# Antibody substitutions against a DUF2007 domain-containing protein

A phenylalanine in a loop was the most distinctive residue of the site on this target, a DUF2007 domain-containing protein from Bacteroidota. The binder was an antibody Fv, numbered sequentially along each chain. All structures and binding effects described here were predicted by computation, and none was measured.

Target sequence: MEKDWKKIQVYNSAVEAEIVKQMLEENGVHAVLLNKQDSSYLFGKIELYVHEDMEQEALRLIKDNEENNIGAEDVN

Starting Fv: VH: EVQLQQSGPELVQPGASVKISCKTSGYNFLFLVMHWVKQSHGKSLEWIGGIRADTDGASYKQSFKDKATLTVDKSSSTAYMELNSLTSEDSAVYYCATNQLDYWGQGTLVTVSA VL: DILLTQSPAILSVSPGERVSFSCRASQSISDDLHWFQQRINGSPRLLIEYTSISGSGIPSRFSGSGSGTDFTLTINSVESEDIADYYCQQDHSFPYTFGSGTKLEIK

Predicted complex (target, then binder):
């Protein structure tokens, strides 16, 4: 039972979290979001989980996706 | 590279208001939650509140609800904190920080004269 | 509000020594405990998130451990650049709270 879900990223934006989840699933990585928003506050943690066997691939895909968005600002 | 640039130091009279700016670059501003943190003389850190850039929704630690007002300007990628009715207890360095407090501005010193 | 108690207030060690910082929470916060470094005149810098995960670009000599209410930051071999204040912070529940800090001094 060691093939559990692993928290790999945390977001404050539901829109950002959903975009990343969709990108992962389009690339064959099953992902789940857990919304831990406090009901008394307008924001909170949105935790992204993947299966532990997919952890490294998910992290690679997230980094590549971030570099495409941030790299355009940083490089170009 | 995410960068947060805060406005310069403020020296103000008791009872006045100040508005601190925090301009962001290197990140999609609409995904941002901007947090604000007070550091009093003597080095304690205190979370003030946070604001969602996409909805303008702000939430505050209870003790700051009547002291601080958080806003954002999406067109300039800038977050603001206004502090009202200043007293000597408000003299501190104020920081903006992103999301999970992973990137911080350089701090803004507010000094309320006696 | 969740109280984070850091001890001791000051740690004074020689270069190369192992040092540990303690943070205790007033209630269980799972693994939602983070560590920050603040050098003199600097902004806080994320060192460790979620108890044991290194922040971006953090030297491997920094590590974190613990769970629930008791958490530890460790520097395996202290370097002169590590002179700073160290804070724990929790985001388990709002409001977010910080510990009072531990100052690291190098003899």
């Amino acid at each position: 039972m060691e093939k559990d879900w692993k928290k790999i990223q945390v977001y404050n934006s539901a829109v950002e979290a959903e975009i990343v989840k969709q990108m992962l699933e389009e690339n064959g990585v099953h992902a789940v979001l857990l919304n831990k928003q406090d009901s008394s506050y307008l924001f909170g943690k949105i935790e992204l989980y993947v299966h532990e066997d997919m952890e490294q691939e998910a992290l690679r895909l997230i980094k590549d996706n971030e570099e495409n968005n941030i790299g355009a600002e940083d490089v170009n | 590279e995410v960068q947060l640039q805060q406005s310069g130091p403020e020296l103000v009279q008791p009872g006045a208001s100040v508005k601190i700016s925090c301009k962001t670059s290197g990140y999609n501003f609409l995904f941002l939650v901007m947090h604000w943190v007070k550091q009093s003389h003597g080095k304690s850190l205190e979370w003030i509140g946070g604001i969602r850039a996409d909805t303008d929704g702000a939430s505050y630690k209870q003790s700051f609800k009547d002291k601080a007002t958080l806003t954002v300007d999406k067109s300039s990628s800038t977050a603001y904190m206004e502090l009202n009715s200043l007293t000597s207890e408000d003299s501190a360095v104020y920081y903006c920080a992103t999301n999970q407090l992973d990137y911080w501005g350089q701090g803004t010193l507010v000094t309320v004269s006696a | 509000d969740i109280l984070l108690t850091q001890s001791p207030a000051i740690l004074s060690v020689s270069p190369g020594e192992r040092v540990s910082f303690s943070c205790r929470a007033s209630q269980s916060i799972s693994d939602d405990l983070h560590w920050f470094q603040q050098r003199i005149n600097g902004s806080p810098r994320l060192l460790i998130e979620y108890t044991s995960i290194s922040g971006s670009g953090i030297p491997s000599r920094f590590s974190g451990s613990g769970s629930g209410t008791d958490f530890t930051l460790t520097i395996n071999s202290v370097e002169s650049e590590d002179i700073a204040d160290y804070y724990c912070q929790q985001d388990h529940s709002f409001p977010y709270t910080f510990g009072s800090g531990t100052k690291l001094e190098i003899k």

In the starting model, target Phe43 lay against heavy Val33, His35, Trp47 and Arg52 and light Phe94. The heavy CDR-H1 loop met the target helix bearing Glu16, while light-chain aspartates paired with target Lys7 and Lys45. Each variant was built on the incumbent, the best design up to that point, and compared with it.

## 1. Heavy positions 27, 31 and 50

With heavy Tyr27→Leu + Phe31→Asp + Gly50→Asn, the predicted affinity for the target stayed about where it was. The pose, however, changed. In CDR-H1, Tyr27 had hydrogen-bonded to target Glu16, and Phe31 had covered target Ser13, Val15, Glu16 and Ile19. Now Leu27 grazed target Asp38 and Tyr41, while Asp31 hydrogen-bonded to target Ser39, close to the like charge of Asp38. Asn50 in CDR-H2 made little contact. The tie therefore said little about these side chains in the original pose, and the incumbent stayed.

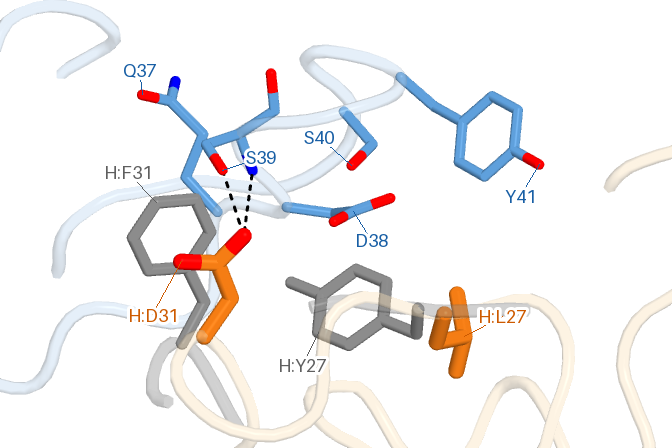
Heavy Phe31→Asp and Tyr27→Leu near target residues Gln37 to Tyr41, with the old binder laid onto the new pose (old side chains gray, new ones orange, target residues blue). Throughout, dashed lines are the polar contacts of just the one model drawn; the text goes by what most predictions agree on, which may be fewer bonds.

## 2. Heavy positions 27 and 54

The outcome of heavy Tyr27→Glu + Asp54→Gly was a predicted loss of binding. The variant could not be placed reliably and was dropped. A carboxylate replacing the hydrogen-bond partner of target Glu16 might have repelled it, although an effect of Gly54 on CDR-H2 could not be excluded.

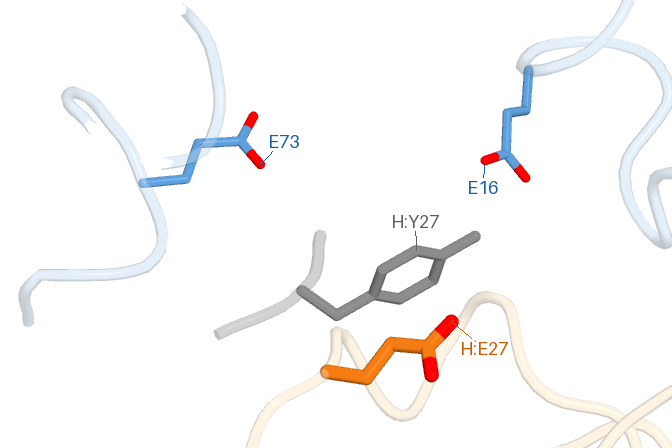
Heavy Tyr27→Glu with target Glu16 and Glu73.

## 3. Heavy position 26

The binder bearing heavy Gly26→Arg was predicted to stick about as well as the incumbent, which was retained. Neither residue at this CDR-H1 position touched the target consistently, so the added charge found no lasting partner. Elsewhere, light Asp91 lost its backbone hydrogen bond to target Lys45.

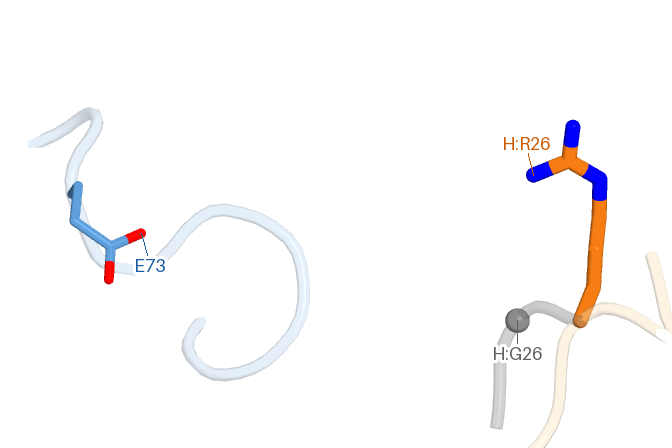
Heavy Gly26→Arg with target Glu73.

## 4. Heavy positions 33, 52 and 100

With heavy Val33→Ile + Arg52→Asn + Gln100→Arg, the computed affinity was essentially unchanged, and the incumbent stood. Ile33 preserved the hydrophobic packing on target Asn12 and Phe43. Asn52 lacked the arginine's hydrogen bond to the target Leu42 backbone and only brushed Phe43. In CDR-H3, Arg100 gave up the glutamine's packing on target Val10 and hydrogen bond to Asn12. The contacts did not explain why these losses were tolerated.

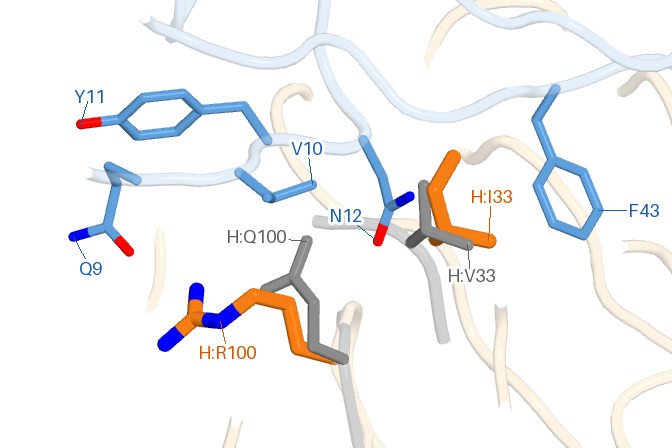
Heavy Gln100→Arg and Val33→Ile with target Gln9, Val10, Tyr11, Asn12 and Phe43.

## 5. Heavy position 26

The outcome of heavy Gly26→Thr was no real change in predicted binding. Like arginine, threonine stayed clear of the target. Heavy Trp47 lost its packing on target Phe43, and heavy Ser59 its hydrogen bond to the Leu42 backbone, without evident cost. Glycine was kept.

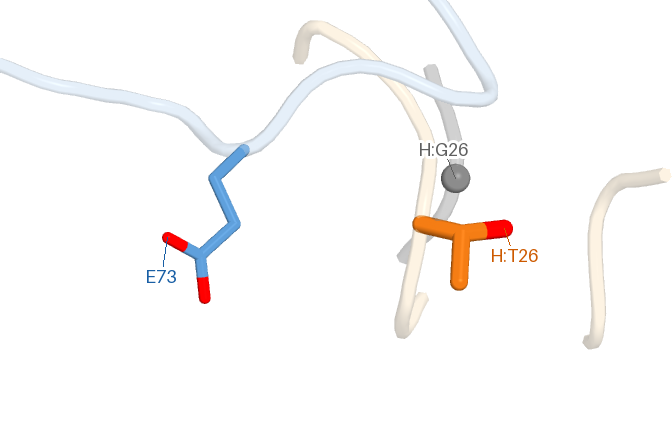
Heavy Gly26→Thr with target Glu73.

## 6. Light positions 52 and 91

The binder bearing light Ser52→Tyr + Asp91→Asn was predicted to bind better than the incumbent and replaced it. In CDR-L3, neutral Asn91 kept the backbone hydrogen bond to target Lys45 but gave up the salt bridge and packing. Position 52 in CDR-L2 remained out of contact, although neighbouring light Ile53 now packed on target Lys7. The salt bridge was apparently dispensable, but the gain could not be assigned to either substitution.

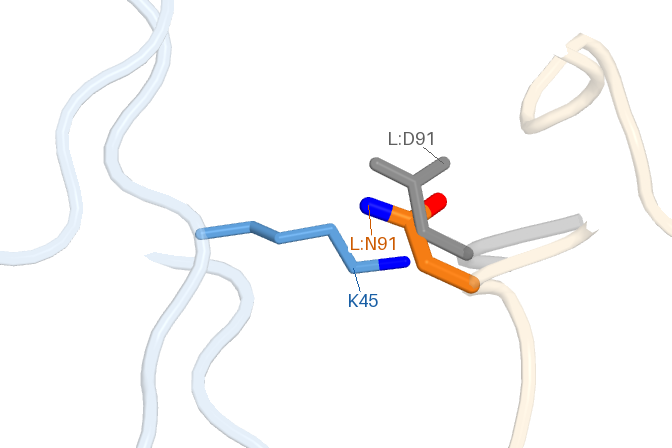
Light Asp91→Asn with target Lys45.

## 7. Heavy positions 31 and 50

With heavy Phe31→Val + Gly50→Asp, the predicted affinity fell sharply. No dependable pose emerged, and the incumbent remained. Valine may have been too small to cover target Ser13, Val15 and Glu16 in this orientation, or Asp50 may have forced a charge beside target Phe43. Variant 1 had tolerated changes at both positions, but in a different pose.

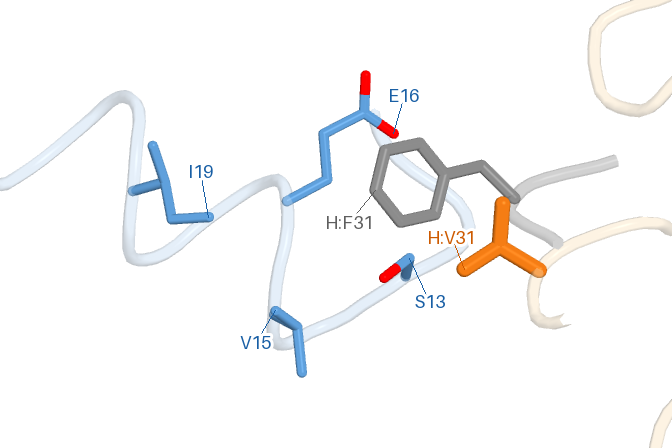
Heavy Phe31→Val with target Ser13, Val15, Glu16 and Ile19.

## 8. Heavy positions 52 and 59, light position 91

The outcome of heavy Arg52→Pro + heavy Ser59→Lys + light Asn91→Tyr was a loss of computed binding. The variant's placement was uncertain, and it was discarded. Arg52 and Ser59 had both packed on target Phe43, and Asn91 had hydrogen-bonded to target Lys45. Since variant 4 had tolerated losing the arginine, backbone strain from proline or crowding by the larger lysine and tyrosine seemed likelier causes.

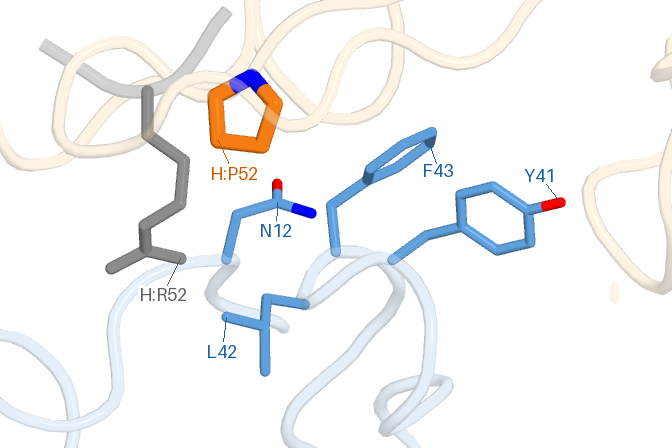
Heavy Arg52→Pro with target Asn12, Tyr41, Leu42 and Phe43.

## 9. Heavy position 33, light positions 32 and 50

The binder bearing heavy Val33→Ala + light Asp32→Asn + light Tyr50→Thr was predicted to bind far worse than the incumbent and was set aside. Its pose was unresolved. The substitutions shrank the side chain against target Asn12 and Phe43, neutralized a partner of target Lys45, and removed the ring lying on target Lys7 and Val10. Any relief of the repulsion between light Asp32 and target Glu47 was presumably outweighed.

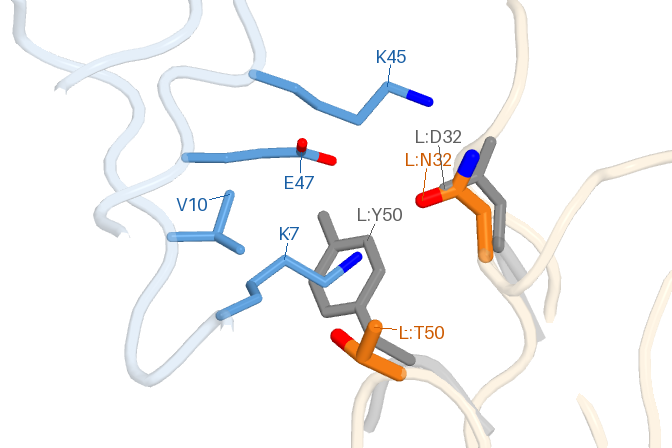
Light Tyr50→Thr and Asp32→Asn with target Lys7, Val10, Lys45 and Glu47, the variant laid onto the earlier design's pose.

## 10. Heavy positions 31 and 51, light position 31

With heavy Phe31→Leu + heavy Ile51→Phe + light Asp31→Gln, the modelled affinity dropped steeply, and the incumbent was unchanged. No credible complex was obtained. Leucine lacked the flat ring that had rested on the target helix, Phe51 added bulk near target Phe43, and glutamine could not maintain the salt bridge to target Lys7. Any of these might have contributed.

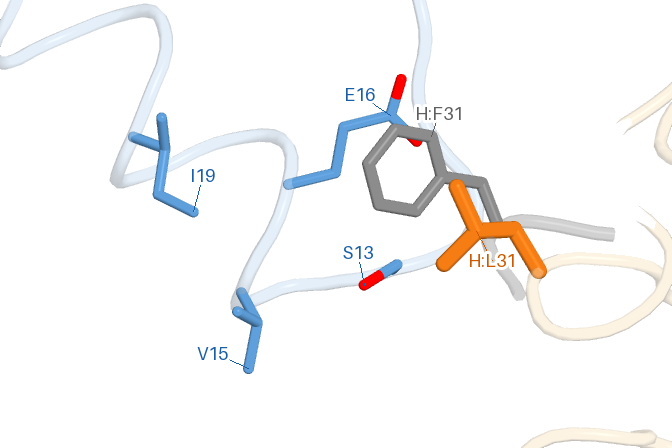
Heavy Phe31→Leu with target Ser13, Val15, Glu16 and Ile19.

## 11. Light position 94

The outcome of light Phe94→Leu was a large predicted gain in binding, and this variant became the incumbent. The CDR-L3 phenylalanine had packed on target Tyr41 and Phe43, whereas leucine only grazed Phe43. Meanwhile, heavy Trp47 regained its packing on Phe43, and heavy Arg52 gained a hydrogen bond to that residue's backbone. The smaller side chain plausibly let the target loop settle against the heavy chain.

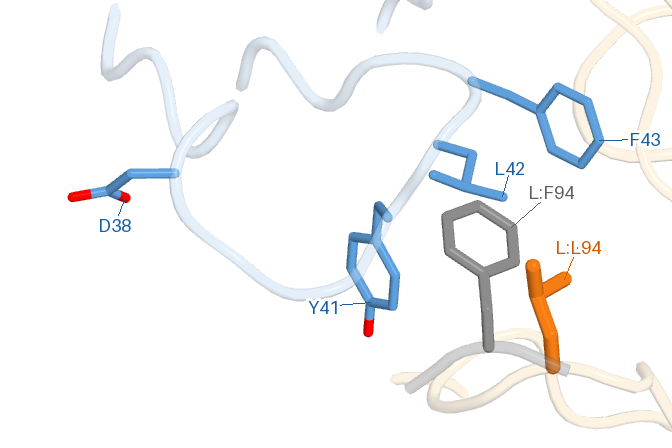
Light Phe94→Leu with target Asp38, Tyr41, Leu42 and Phe43.

## 12. Heavy position 33, light positions 30 and 91

The binder bearing heavy Val33→Thr + light Ser30→Ile + light Asn91→Asp was predicted to stick less well than the incumbent and was not kept. Thr33 hydrogen-bonded to target Asn12 and still packed on Phe43, Ile30 made no lasting contact, and Asp91 restored the salt bridge to target Lys45. However, the Phe43 contacts gained in variant 11 disappeared, and light Asp32 again approached target Glu47. The new polar bonds apparently did not compensate.

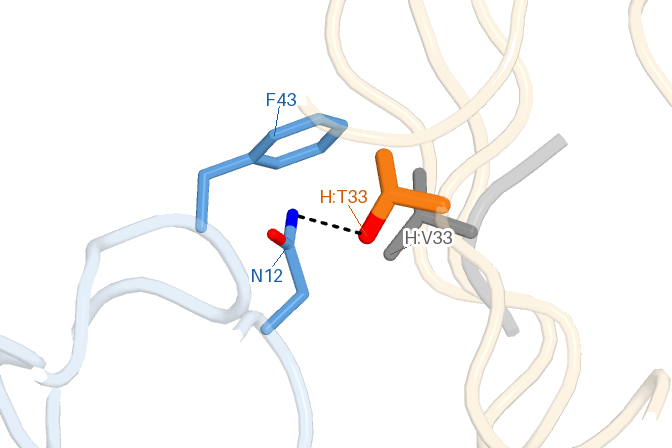
Heavy Val33→Thr with target Asn12 and Phe43.

## 13. Light position 54

With light Ser54→Lys, the predicted affinity remained much the same. This CDR-L2 position had no stable target contact before or after, which probably explained the indifference to charge. Serine was retained.

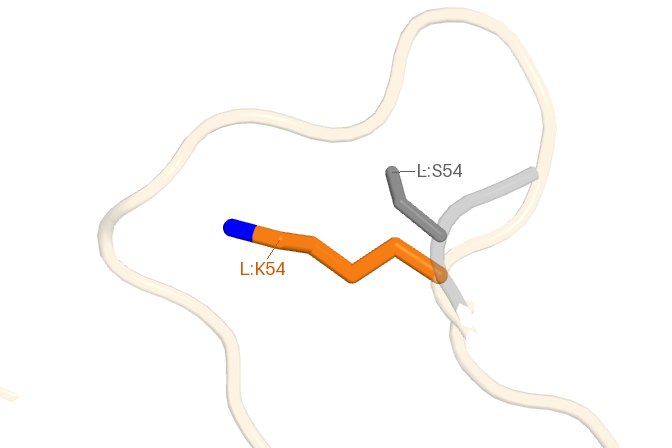
Light Ser54→Lys, with no target residue close enough to be drawn.

## 14. Light position 30

The outcome of light Ser30→Glu was no appreciable change in computed binding. Neither serine nor glutamate engaged the target from this CDR-L1 position, and the incumbent stayed.

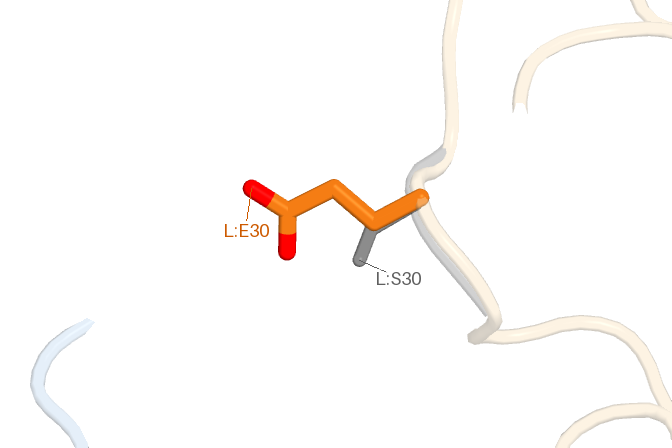
Light Ser30→Glu, with no target residue close enough to be drawn.

## 15. Heavy positions 51 and 57, light position 30

The binder bearing heavy Ile51→Arg + heavy Gly57→Leu + light Ser30→Glu was predicted to bind better than the incumbent and succeeded it. Leu57 gave CDR-H2 a new hydrophobic contact with target Leu42, while Arg51, like isoleucine, only skimmed target Phe43. Glu30 now hydrogen-bonded to target Tyr41. Light Asp32 gained packing on Tyr41 and light Tyr50 on target Lys45, though heavy Arg52 no longer packed on Phe43. Because Glu30 alone had been neutral, the gain probably required one or both heavy substitutions.

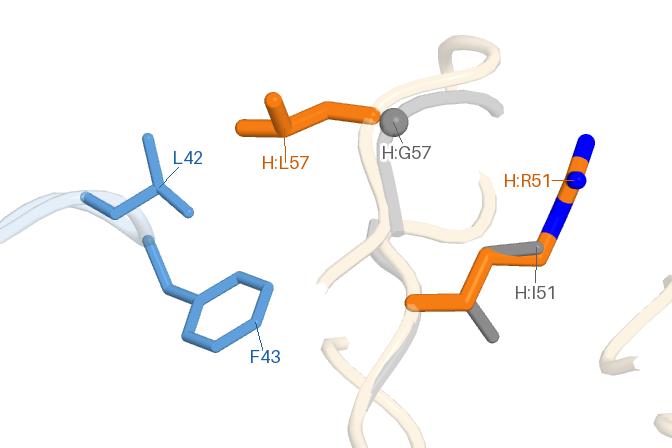
Heavy Gly57→Leu and Ile51→Arg with target Leu42 and Phe43.

## 16. Heavy position 31, light positions 92 and 94

With heavy Phe31→Lys + light His92→Trp + light Leu94→Ile, the predicted affinity fell greatly, and the incumbent held. Lys31 scarcely reached target Glu16, leaving the phenylalanine's helix contacts unreplaced, and heavy Tyr27 lost its packing there. Trp92 still hydrogen-bonded to target Tyr41, now through backbone, but light Asp32 lost hold of that tyrosine. Ile94 packed on target Phe43 instead of Leu42. Both the helix and loop contacts were disturbed, so no single substitution could be blamed.

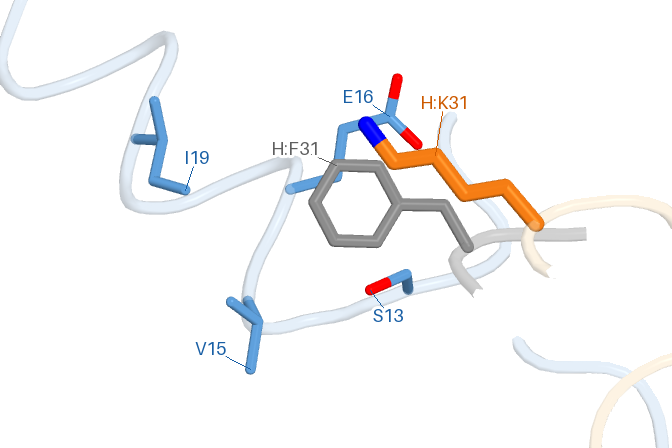
Heavy Phe31→Lys with target Ser13, Val15, Glu16 and Ile19.

## The resulting design and what the target favored

The best design was variant 15, carrying heavy Ile51→Arg + Gly57→Leu and light Ser30→Glu + Ser52→Tyr + Asp91→Asn + Phe94→Leu. It was predicted to bind far better than the starting Fv, with a confidently modelled interface.

Final Fv: VH: EVQLQQSGPELVQPGASVKISCKTSGYNFLFLVMHWVKQSHGKSLEWIGGRRADTDLASYKQSFKDKATLTVDKSSSTAYMELNSLTSEDSAVYYCATNQLDYWGQGTLVTVSA VL: DILLTQSPAILSVSPGERVSFSCRASQSIEDDLHWFQQRINGSPRLLIEYTYISGSGIPSRFSGSGSGTDFTLTINSVESEDIADYYCQQNHSLPYTFGSGTKLEIK

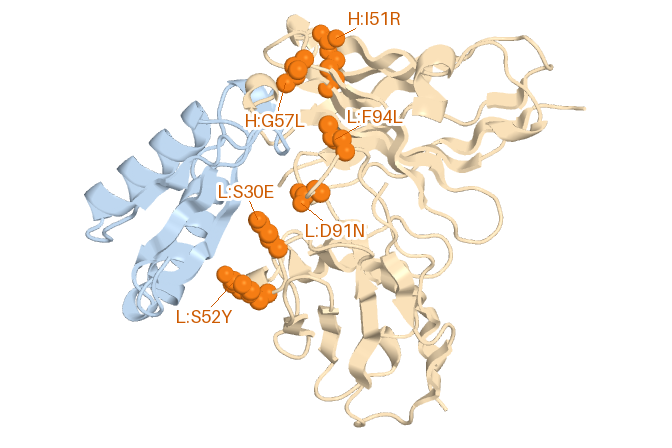
The whole final complex, with the target pale blue, the binder pale orange and the side chains that differ from the start as orange spheres.

The predictions favored a snug, largely uncharged seat for target Phe43, formed by heavy Val33, His35, Trp47 and Ser59, with heavy Arg52 bonding to the target backbone. Leucine rather than phenylalanine at light 94 was the only improvement traced to a single substitution. That leucine and heavy Leu57 ultimately packed on target Leu42, while polar light Glu30, Asp32 and His92 hydrogen-bonded to target Tyr41.

On the flanks, the favored design kept aromatic heavy Tyr27 and Phe31 against the target helix, light Tyr50 on target Val10 and Lys45, and acidic light Asp31 and Asp32 opposite target Lys7 and Lys45. Neutral asparagine sufficed at light 91.

Although the evidence came from combined substitutions, the predictions argued against replacing heavy Phe31 in this pose, placing an acid opposite target Glu16, shrinking heavy Val33 or light Tyr50, and introducing proline or an acid beside target Phe43. The substitutions tried at heavy 26 and light 54, both out of contact, brought no predicted benefit.